# Fitting a minibinder to cytidylate kinase

Our target is cytidylate kinase from Leptospiraceae, an enzyme that phosphorylates CMP. The site consists mostly of helices and loops, rich in lysine and arginine, with some nonpolar patches.

Here is the target: MSLQSIENVIAIDGPAGSGKSTLARMIAHKLGFHYLDSGAFYRALTFALLEKFKETKEDESKFPFYTEKLADATLLEKDESEFGFSVAAIPVHCELSSTGENLMFLGERDISREIRDPEITKKIRYIAPRRAFREILNRHIREFAKTHRLVMDGRDIGTEVFPKSKFKFFLTASVEVRAKRRYDELVTKGFKADLNHIKEEIVARDESDTTRTVAPLKQASDAILIDTSTLDTETVLNTILSKVSPSGQI

And here is our starting binder, 63 residues long: MKYKITEEEIEMLEFDDDGDDDNDEYIIEFLDYINDRIGAKGKIDLSDFLDFRDLFKYLKENY

Structure prediction before any mutation:
């Protein structure tokens, strides 16, 4: 795919509680772009690899070791010779429903429900942290972007997934503001919530996200920094929209 | 007879808790699965807990 076609992707990165997911969806709606949930891709690969593992008829306790060996073999391009299949060739892909929902497929099979199965939630920890699997999924996501206009949020969209995107934003906000946003989310879900407790978790999460070795939270050098500490969501939205012309001039 | 929550199940909930609202949905679905297995469905009142991490700690200590 030509690097010029990656103009179809708007990357919204930022720490926990920065409001990036809500904002990404609003941008997608306003521009007629599609919001893409990268987590669904990880769950789909987990589903596919779990099916491959079950074909071995090994005890379930062997799955973590199986995925470790498979990830190592994949980095060395030995997965097909050692395991009988290529992870890169697994036909995971996304389609969009009429309402803009991400529908996940394995070949012709709609697995959108299966990827929400508790077993997938239980197993994804052995897949998502692996560089080999992340690199493969990033290629699938990039392929999807060739034919779709996307908004994606995350921590590494502008640095790892779409490093050549022309539209990268890094949202930041004070710990106090992010804690309040998370507090409101938790209260809405029915939790008691405690603002000081949430502040402590945010500080710890920021340190973890910025120091991890795989896909760390890092502002891409060409990302536009937006400090949202004193801005409401609509102001941030309009700021981003002004940088990304709806007329297609970008 | 009574199902006890495993360390692996708690670690899974903690792994998926990234502090973002979108990922909360997956955690809630997994919590429903856990609560059903331990016979606690409908017994956990989220208003008793500060956040997901506080709830995970409670589940680990009591089930």
């Amino acid at each position: 795919m030509s690097l010029q076609s990656i103009e179809n992707v708007i990357a919204i990165d930022g720490p926990a509680g920065s409001g990036k997911s809500t904002l990404a969806r609003m941008i997608a709606h306003k521009l007629g772009f599609h919001y893409l949930d990268s987590g669904a891709f990880y769950r789909a690969l987990t589903f596919a690899l779990l099916e491959k593992f079950k074909e071995t008829k090994e005890d379930e306790s062997k799955f973590p070791f199986y995925t470790e060996k498979l990830a190592d073999a994949t980095l060395l391009e030995k997965d097909e010779s050692e395991f009988g299949f290529s992870v890169a060739a697994i036909p995971v892909h996304c389609e969009l429903s009429s309402t803009g929902e991400n529908l996940m497929f394995l070949g012709e099979r709609d697995i959108s429900r299966e990827i929400r199965d508790p077993e997938i939630t239980k197993k994804i920890r052995y897949i998502a942290p692996r560089r080999a699997f992340r690199e493969i999924l990033n290629r699938h996501i990039r392929e999807f972007a060739k034919t779709h206009r996307l908004v994606m949020d995350g921590r590494d969209i502008g640095t790892e997934v779409f490093p050549k995107s022309k539209f990268k934003f890094f949202l930041t906000a004070s710990v106090e503001v992010r804690a309040k946003r998370r507090y409101d989310e938790l209260v809405t879900k029915g939790f008691k919530a405690d603002l000081n407790h949430i502040k402590e978790e945010i500080v710890a999460r920021d340190e973890s996200d910025t120091t991890r070795t795989v896909a760390p939270l890092k502002q891409a050098s060409d990302a536009i920094l937006i400090d949202t500490s004193t801005l409401d969501t609509e102001t941030v939205l309009n700021t981003i929209l002004s940088k990304v012309s709806p007329s297609g001039q970008i | 007879m009574k199902y006890k929550i495993t360390e692996e199940e708690i670690e899974m909930l903690e792994f998926d808790d990234d502090g973002d609202d979108d990922n909360d949905e997956y955690i809630i679905e997994f919590l429903d699965y856990i609560n059903d297995r331990i016979g606690a469905k409908g017994k956990i009142d989220l208003s008793d807990f500060l956040d997901f991490r506080d709830l995970f700690k409670y589940l680990k200590e009591n089930y």

Every structure and binding effect we discuss is computed, not measured. Each round alters the best design so far, which we call the baseline.

## Round 1: D24E

We begin in binder helix 2 by lengthening D24, which forms salt bridges with target R182 and K189. With D24E present, the binder's predicted hold loosens. No reliable pose emerges, so we can only suspect that the longer acid fits poorly. We keep the starting design.

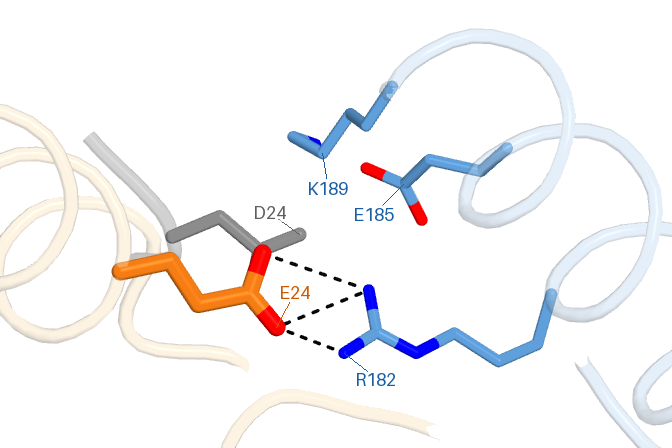
D24E beside target R182, E185 and K189, with the old side chain gray, the new one orange and target residues blue. These views use one predicted model apiece and draw its polar contacts as dashes; the text counts only contacts that most of the models share.

## Round 2: L55F

In helix 3, L55 rests against target F191. We change the binder by L55F, and what follows is weaker predicted binding. The modelled placement is uncertain, though the ring may be too bulky here. Leucine stays.

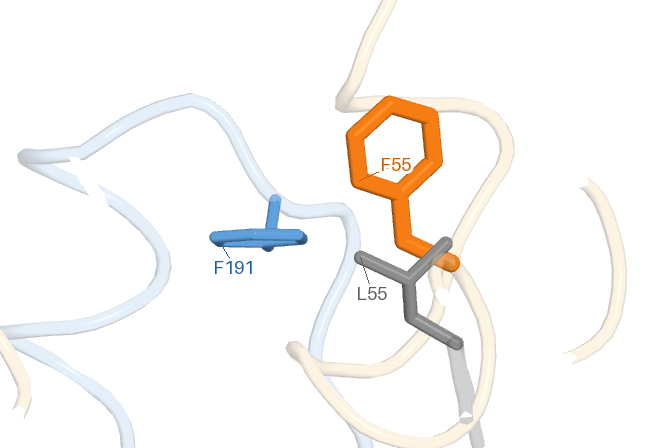
L55F beside target F191.

## Round 3: I28L

Binder I28, in helix 2, only grazes target K189. The I28L variant far outperforms the baseline in predicted binding, and replaces it. Leucine also just grazes K189, so the contacts don't explain this large gain.

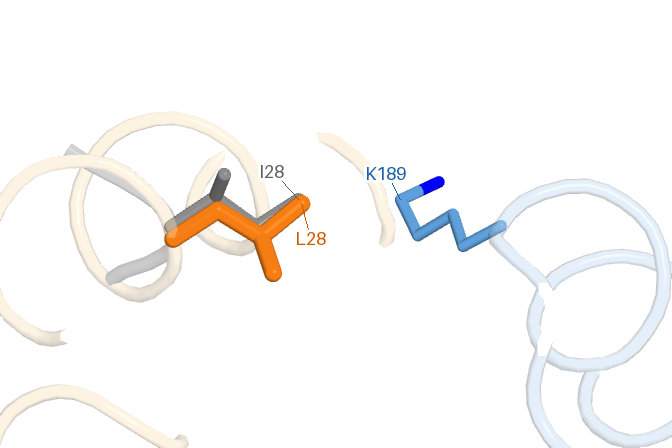
I28L beside target K189.

## Round 4: F52D

Now we put an acid in place of F52, which lies against target L186 and F191. With F52D present, the predicted hold loosens sharply, and we keep phenylalanine. There is no trustworthy pose, but a charge probably suits this nonpolar patch badly.

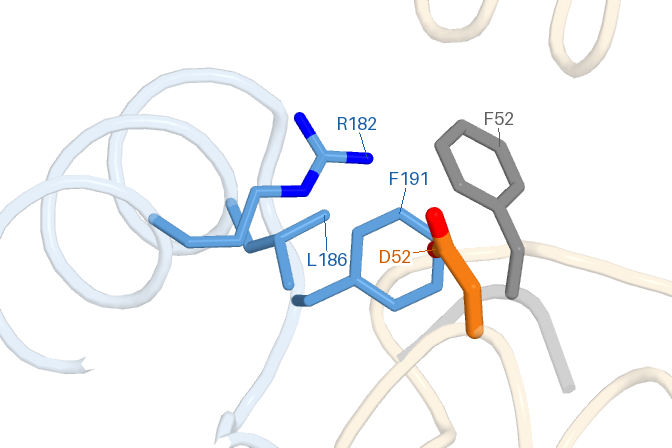
F52D laid onto the earlier design's pose, with target R182, L186 and F191.

## Round 5: D16L

In the current baseline, D16 of helix 1 brushes target T121 and I124. We make D16L, and predicted binding improves, so we carry it forward. Leucine lightly touches target R43 and T121, while binder D17 gains a salt bridge to target R205. The benefit may therefore be partly indirect.

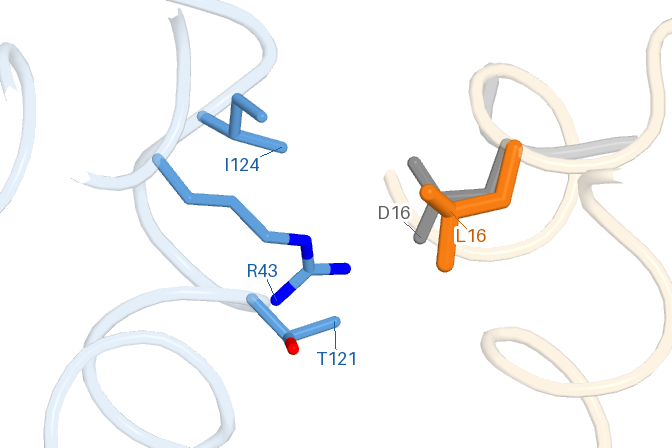
D16L with target R43, T121 and I124.

## Round 6: F30L

Binder F30, in helix 2, sits against target P118, T121 and K122. The F30L variant's predicted binding parallels the baseline, which we keep. Leucine loses P118, and binder Y26 loses its hydrogen bond to target D37. New contacts, including a salt bridge from binder E9 to target K122, may compensate.

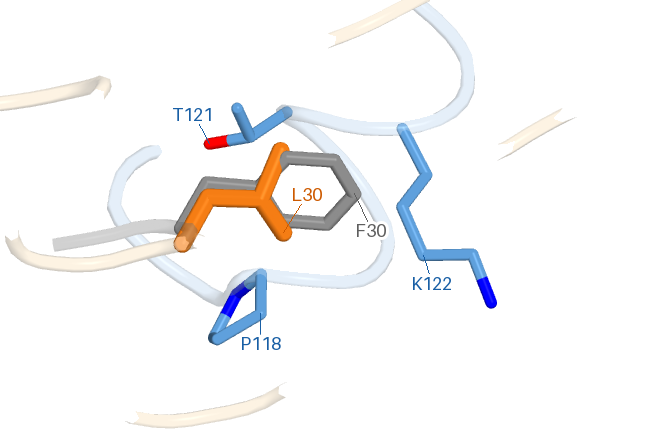
F30L with target P118, T121 and K122.

## Round 7: E29L

Next door, binder E29 pairs with target R116. Given E29L, the hold is expected to loosen, so glutamate stays. Leucine hardly reaches R116, and the lost salt bridge is a likely cause, although other contacts slip too.

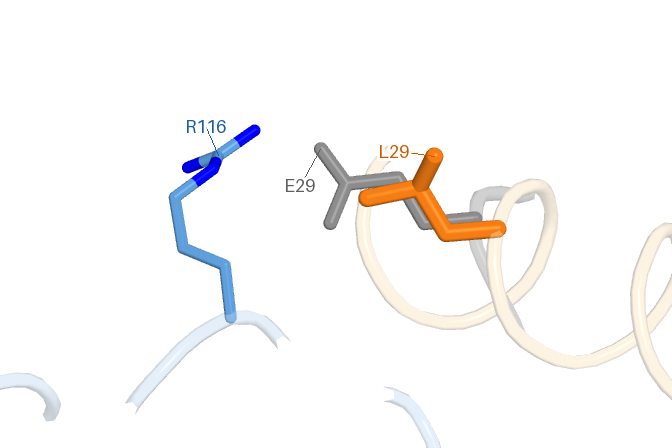
E29L beside target R116.

## Round 8: F49E

In the loop before helix 3, binder F49 leans on target F191 and shares a backbone hydrogen bond with target K192. We substitute glutamate, and predicted binding suffers badly. The variant cannot be placed reliably. Glutamate could still make that backbone bond, so the missing ring is our likelier explanation. We keep F49.

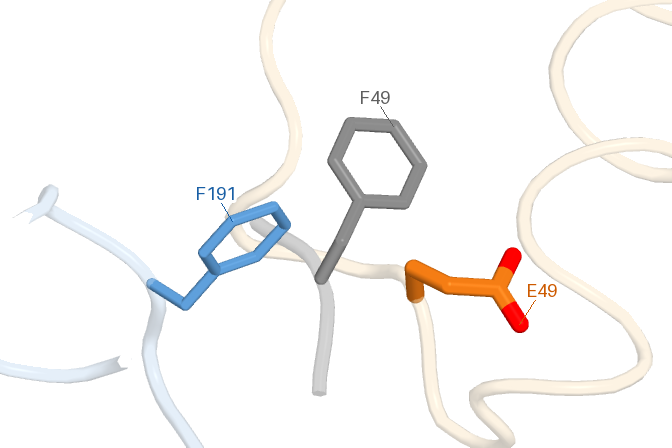
F49E laid onto the earlier design's pose, with target F191.

## Round 9: D20I

Binder D20, in the acidic loop after helix 1, forms salt bridges with target K20 and R155. The D20I variant underperforms the baseline in predicted binding and is set aside. Isoleucine merely skims target G154 and R155, and binder D18 and D21 lose contacts too. The acid plausibly anchors this whole stretch.

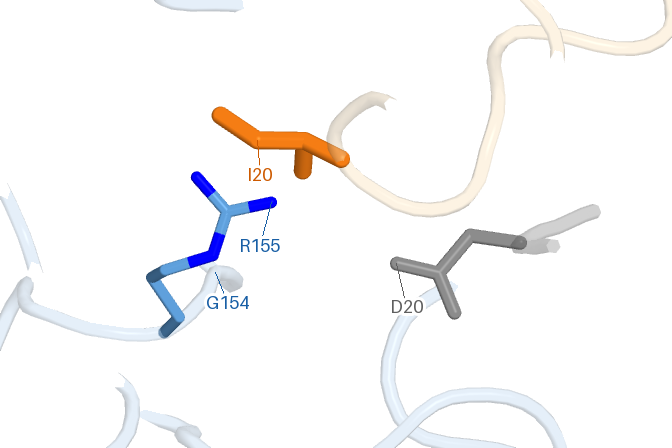
D20I with target G154 and R155, the old binder laid onto the new pose.

## Round 10: D24A

We return to D24, the partner of target R182 and K189, and shorten it. With D24A present, the modelled hold loosens. Alanine gives up both salt bridges and scarcely meets K189. Since glutamate also fares worse, both charge and length seem to matter, and aspartate stays.

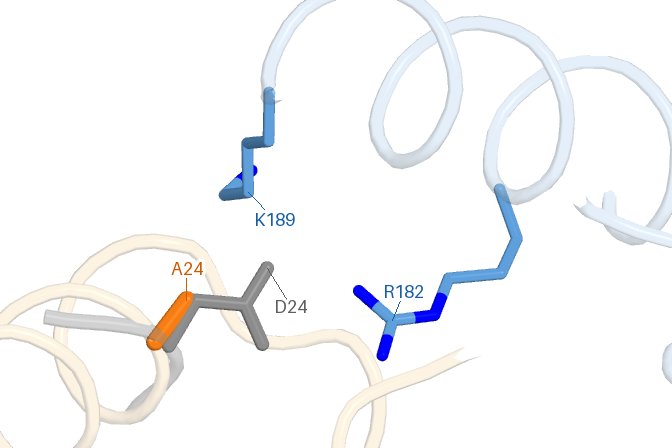
D24A with target R182 and K189.

## Round 11: G19W

G19, in the binder's acidic loop, makes glancing contact with target A16, G17, R182 and R205. We install tryptophan, and the predicted result is impaired binding. The new residue reaches target A128, P129, R155 and R212, but binder D20 loses its bridge to target K20. The bulk probably displaces the loop, and we retain glycine.

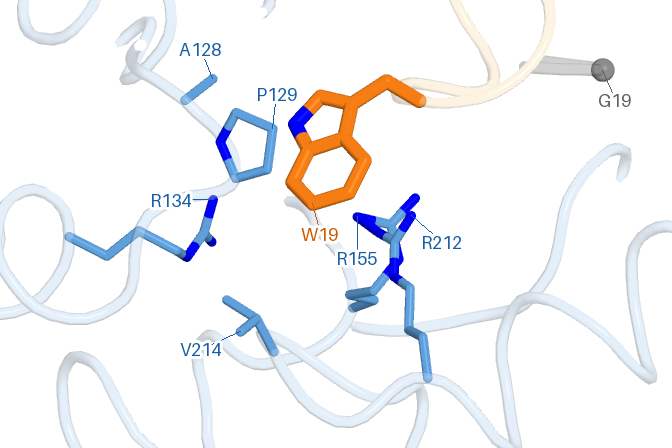
G19W with target A128, P129, R155 and R212, the old binder laid onto the new pose.

## Round 12: Y33F

Binder Y33, in helix 2, rests on target P118. The Y33F variant roughly matches the baseline in computed binding. The ring still meets P118, suggesting that the hydroxyl adds little. The baseline stands.

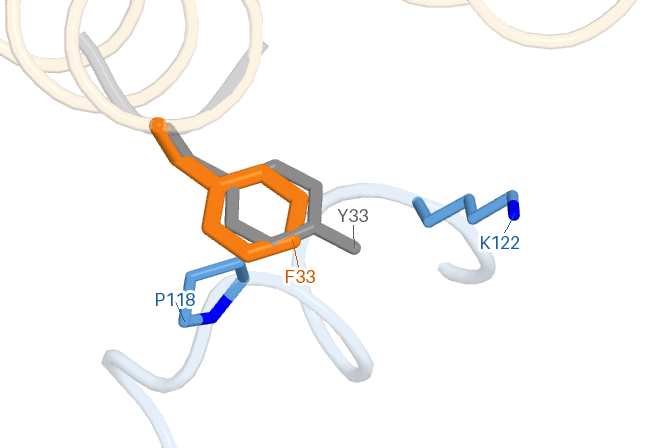
Y33F with target P118 and K122.

## Round 13: M12A/D51S

Here two substitutions come together. Binder M12 lies against target T121, K122, I124 and R125, while binder D51 hydrogen-bonds to target H197. Provided M12A/D51S is present, the predicted hold tightens, and this becomes our baseline.

Alanine keeps only K122, while serine bonds to both H197 and target E201. Removing an acid near E201 may help, but we cannot credit either substitution alone.

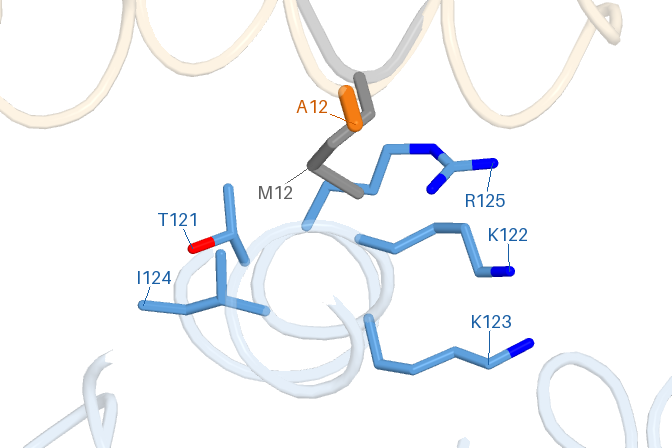
M12A with target T121, K122, K123, I124 and R125.

## Round 14: F30L

On this baseline, binder F30 still meets target P118, T121 and K122. We make F30L again, and no net effect on binding is predicted, so F30 stays. Leucine keeps T121 and K122, which may be enough, even though binder D22 and E25 lose salt bridges.

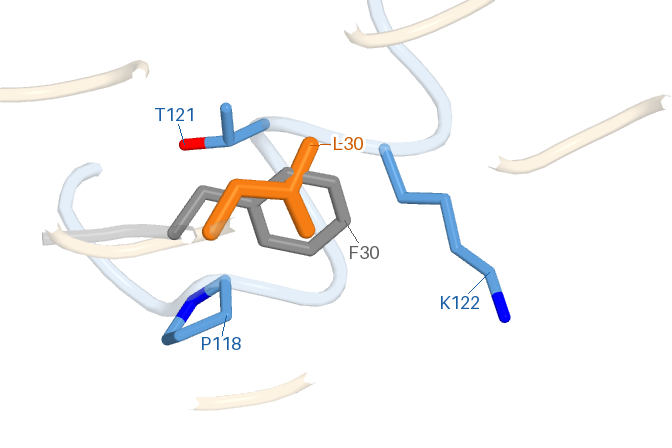
F30L beside target P118, T121 and K122.

## Round 15: D20Q

Binder D20 now bonds to the backbone of target G17, besides pairing with K20 and R155. The D20Q variant's predicted binding falls short of the baseline, and we keep aspartate. Glutamine lies against R155 but forms neither salt bridge. Taken with D20I, this suggests that the position needs charge, compactness or both.

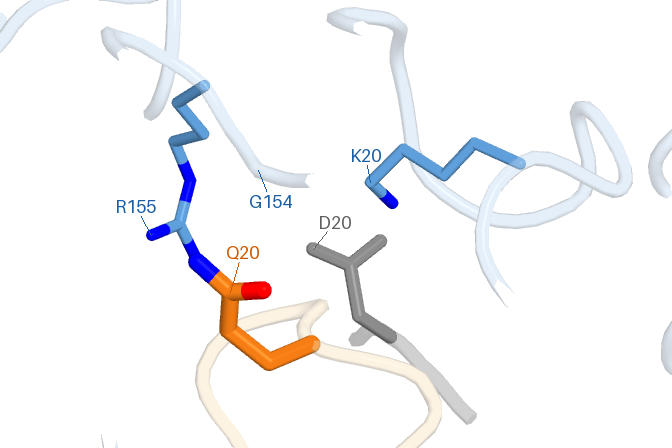
D20Q with target K20, G154 and R155, the old binder laid onto the new pose.

## Round 16: D22I

In helix 2, binder D22 hydrogen-bonds to target S21 and Y35 and pairs with target R25, close to the target's acidic D153. With D22I present, the predicted hold is about the same, and the baseline stands. Isoleucine only brushes S21, R25 and Y35. Relief from repulsion by D153 may offset the lost bonds.

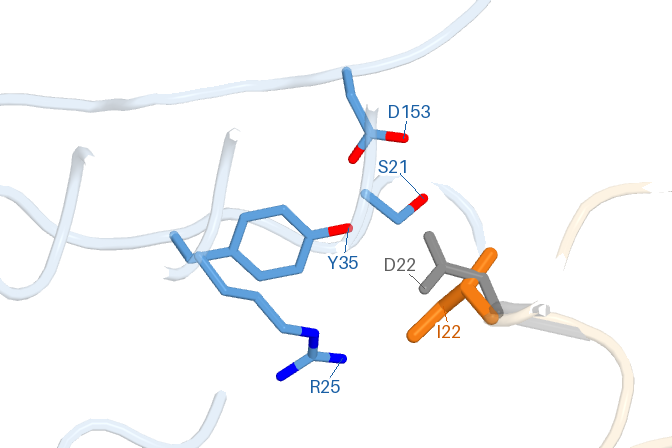
D22I with target S21, R25, Y35 and D153.

## M12A/D16L/I28L/D51S together

Our best design carries these four substitutions and is predicted to bind far better than the start, with a confidently modelled interface.

Here is its sequence: MKYKITEEEIEALEFLDDGDDDNDEYILEFLDYINDRIGAKGKIDLSDFLSFRDLFKYLKENY

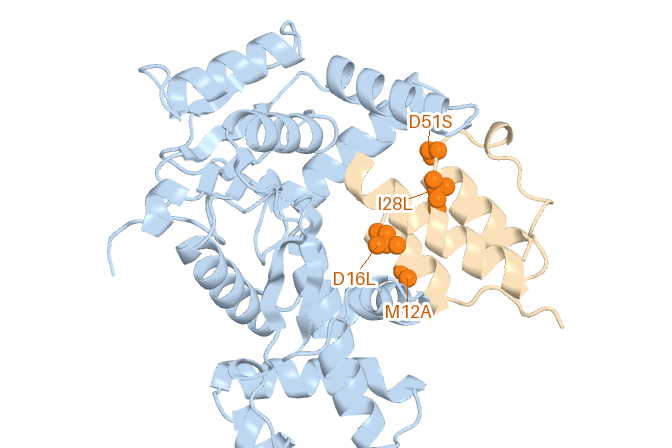
The whole complex, with the target pale blue, the binder pale orange and side chains that differ from the start as orange spheres.

So what does this target want? The predictions favor acids facing its basic residues: binder D20 at target K20 and R155, binder D24 at target R182 and K189, and binder E29 at target R116. They also favor the binder's F49 and F52 rings against target F191.

Elsewhere on the binder, they prefer leucine at 16 and 28, and A12 with S51 as a pair. They tolerate leucine at 30, phenylalanine at 33 and isoleucine at 22. For predicted binding, avoid acids at 49 and 52, neutral replacements at 20, 24 and 29, a longer acid at 24, and bulky rings at 19 and 55.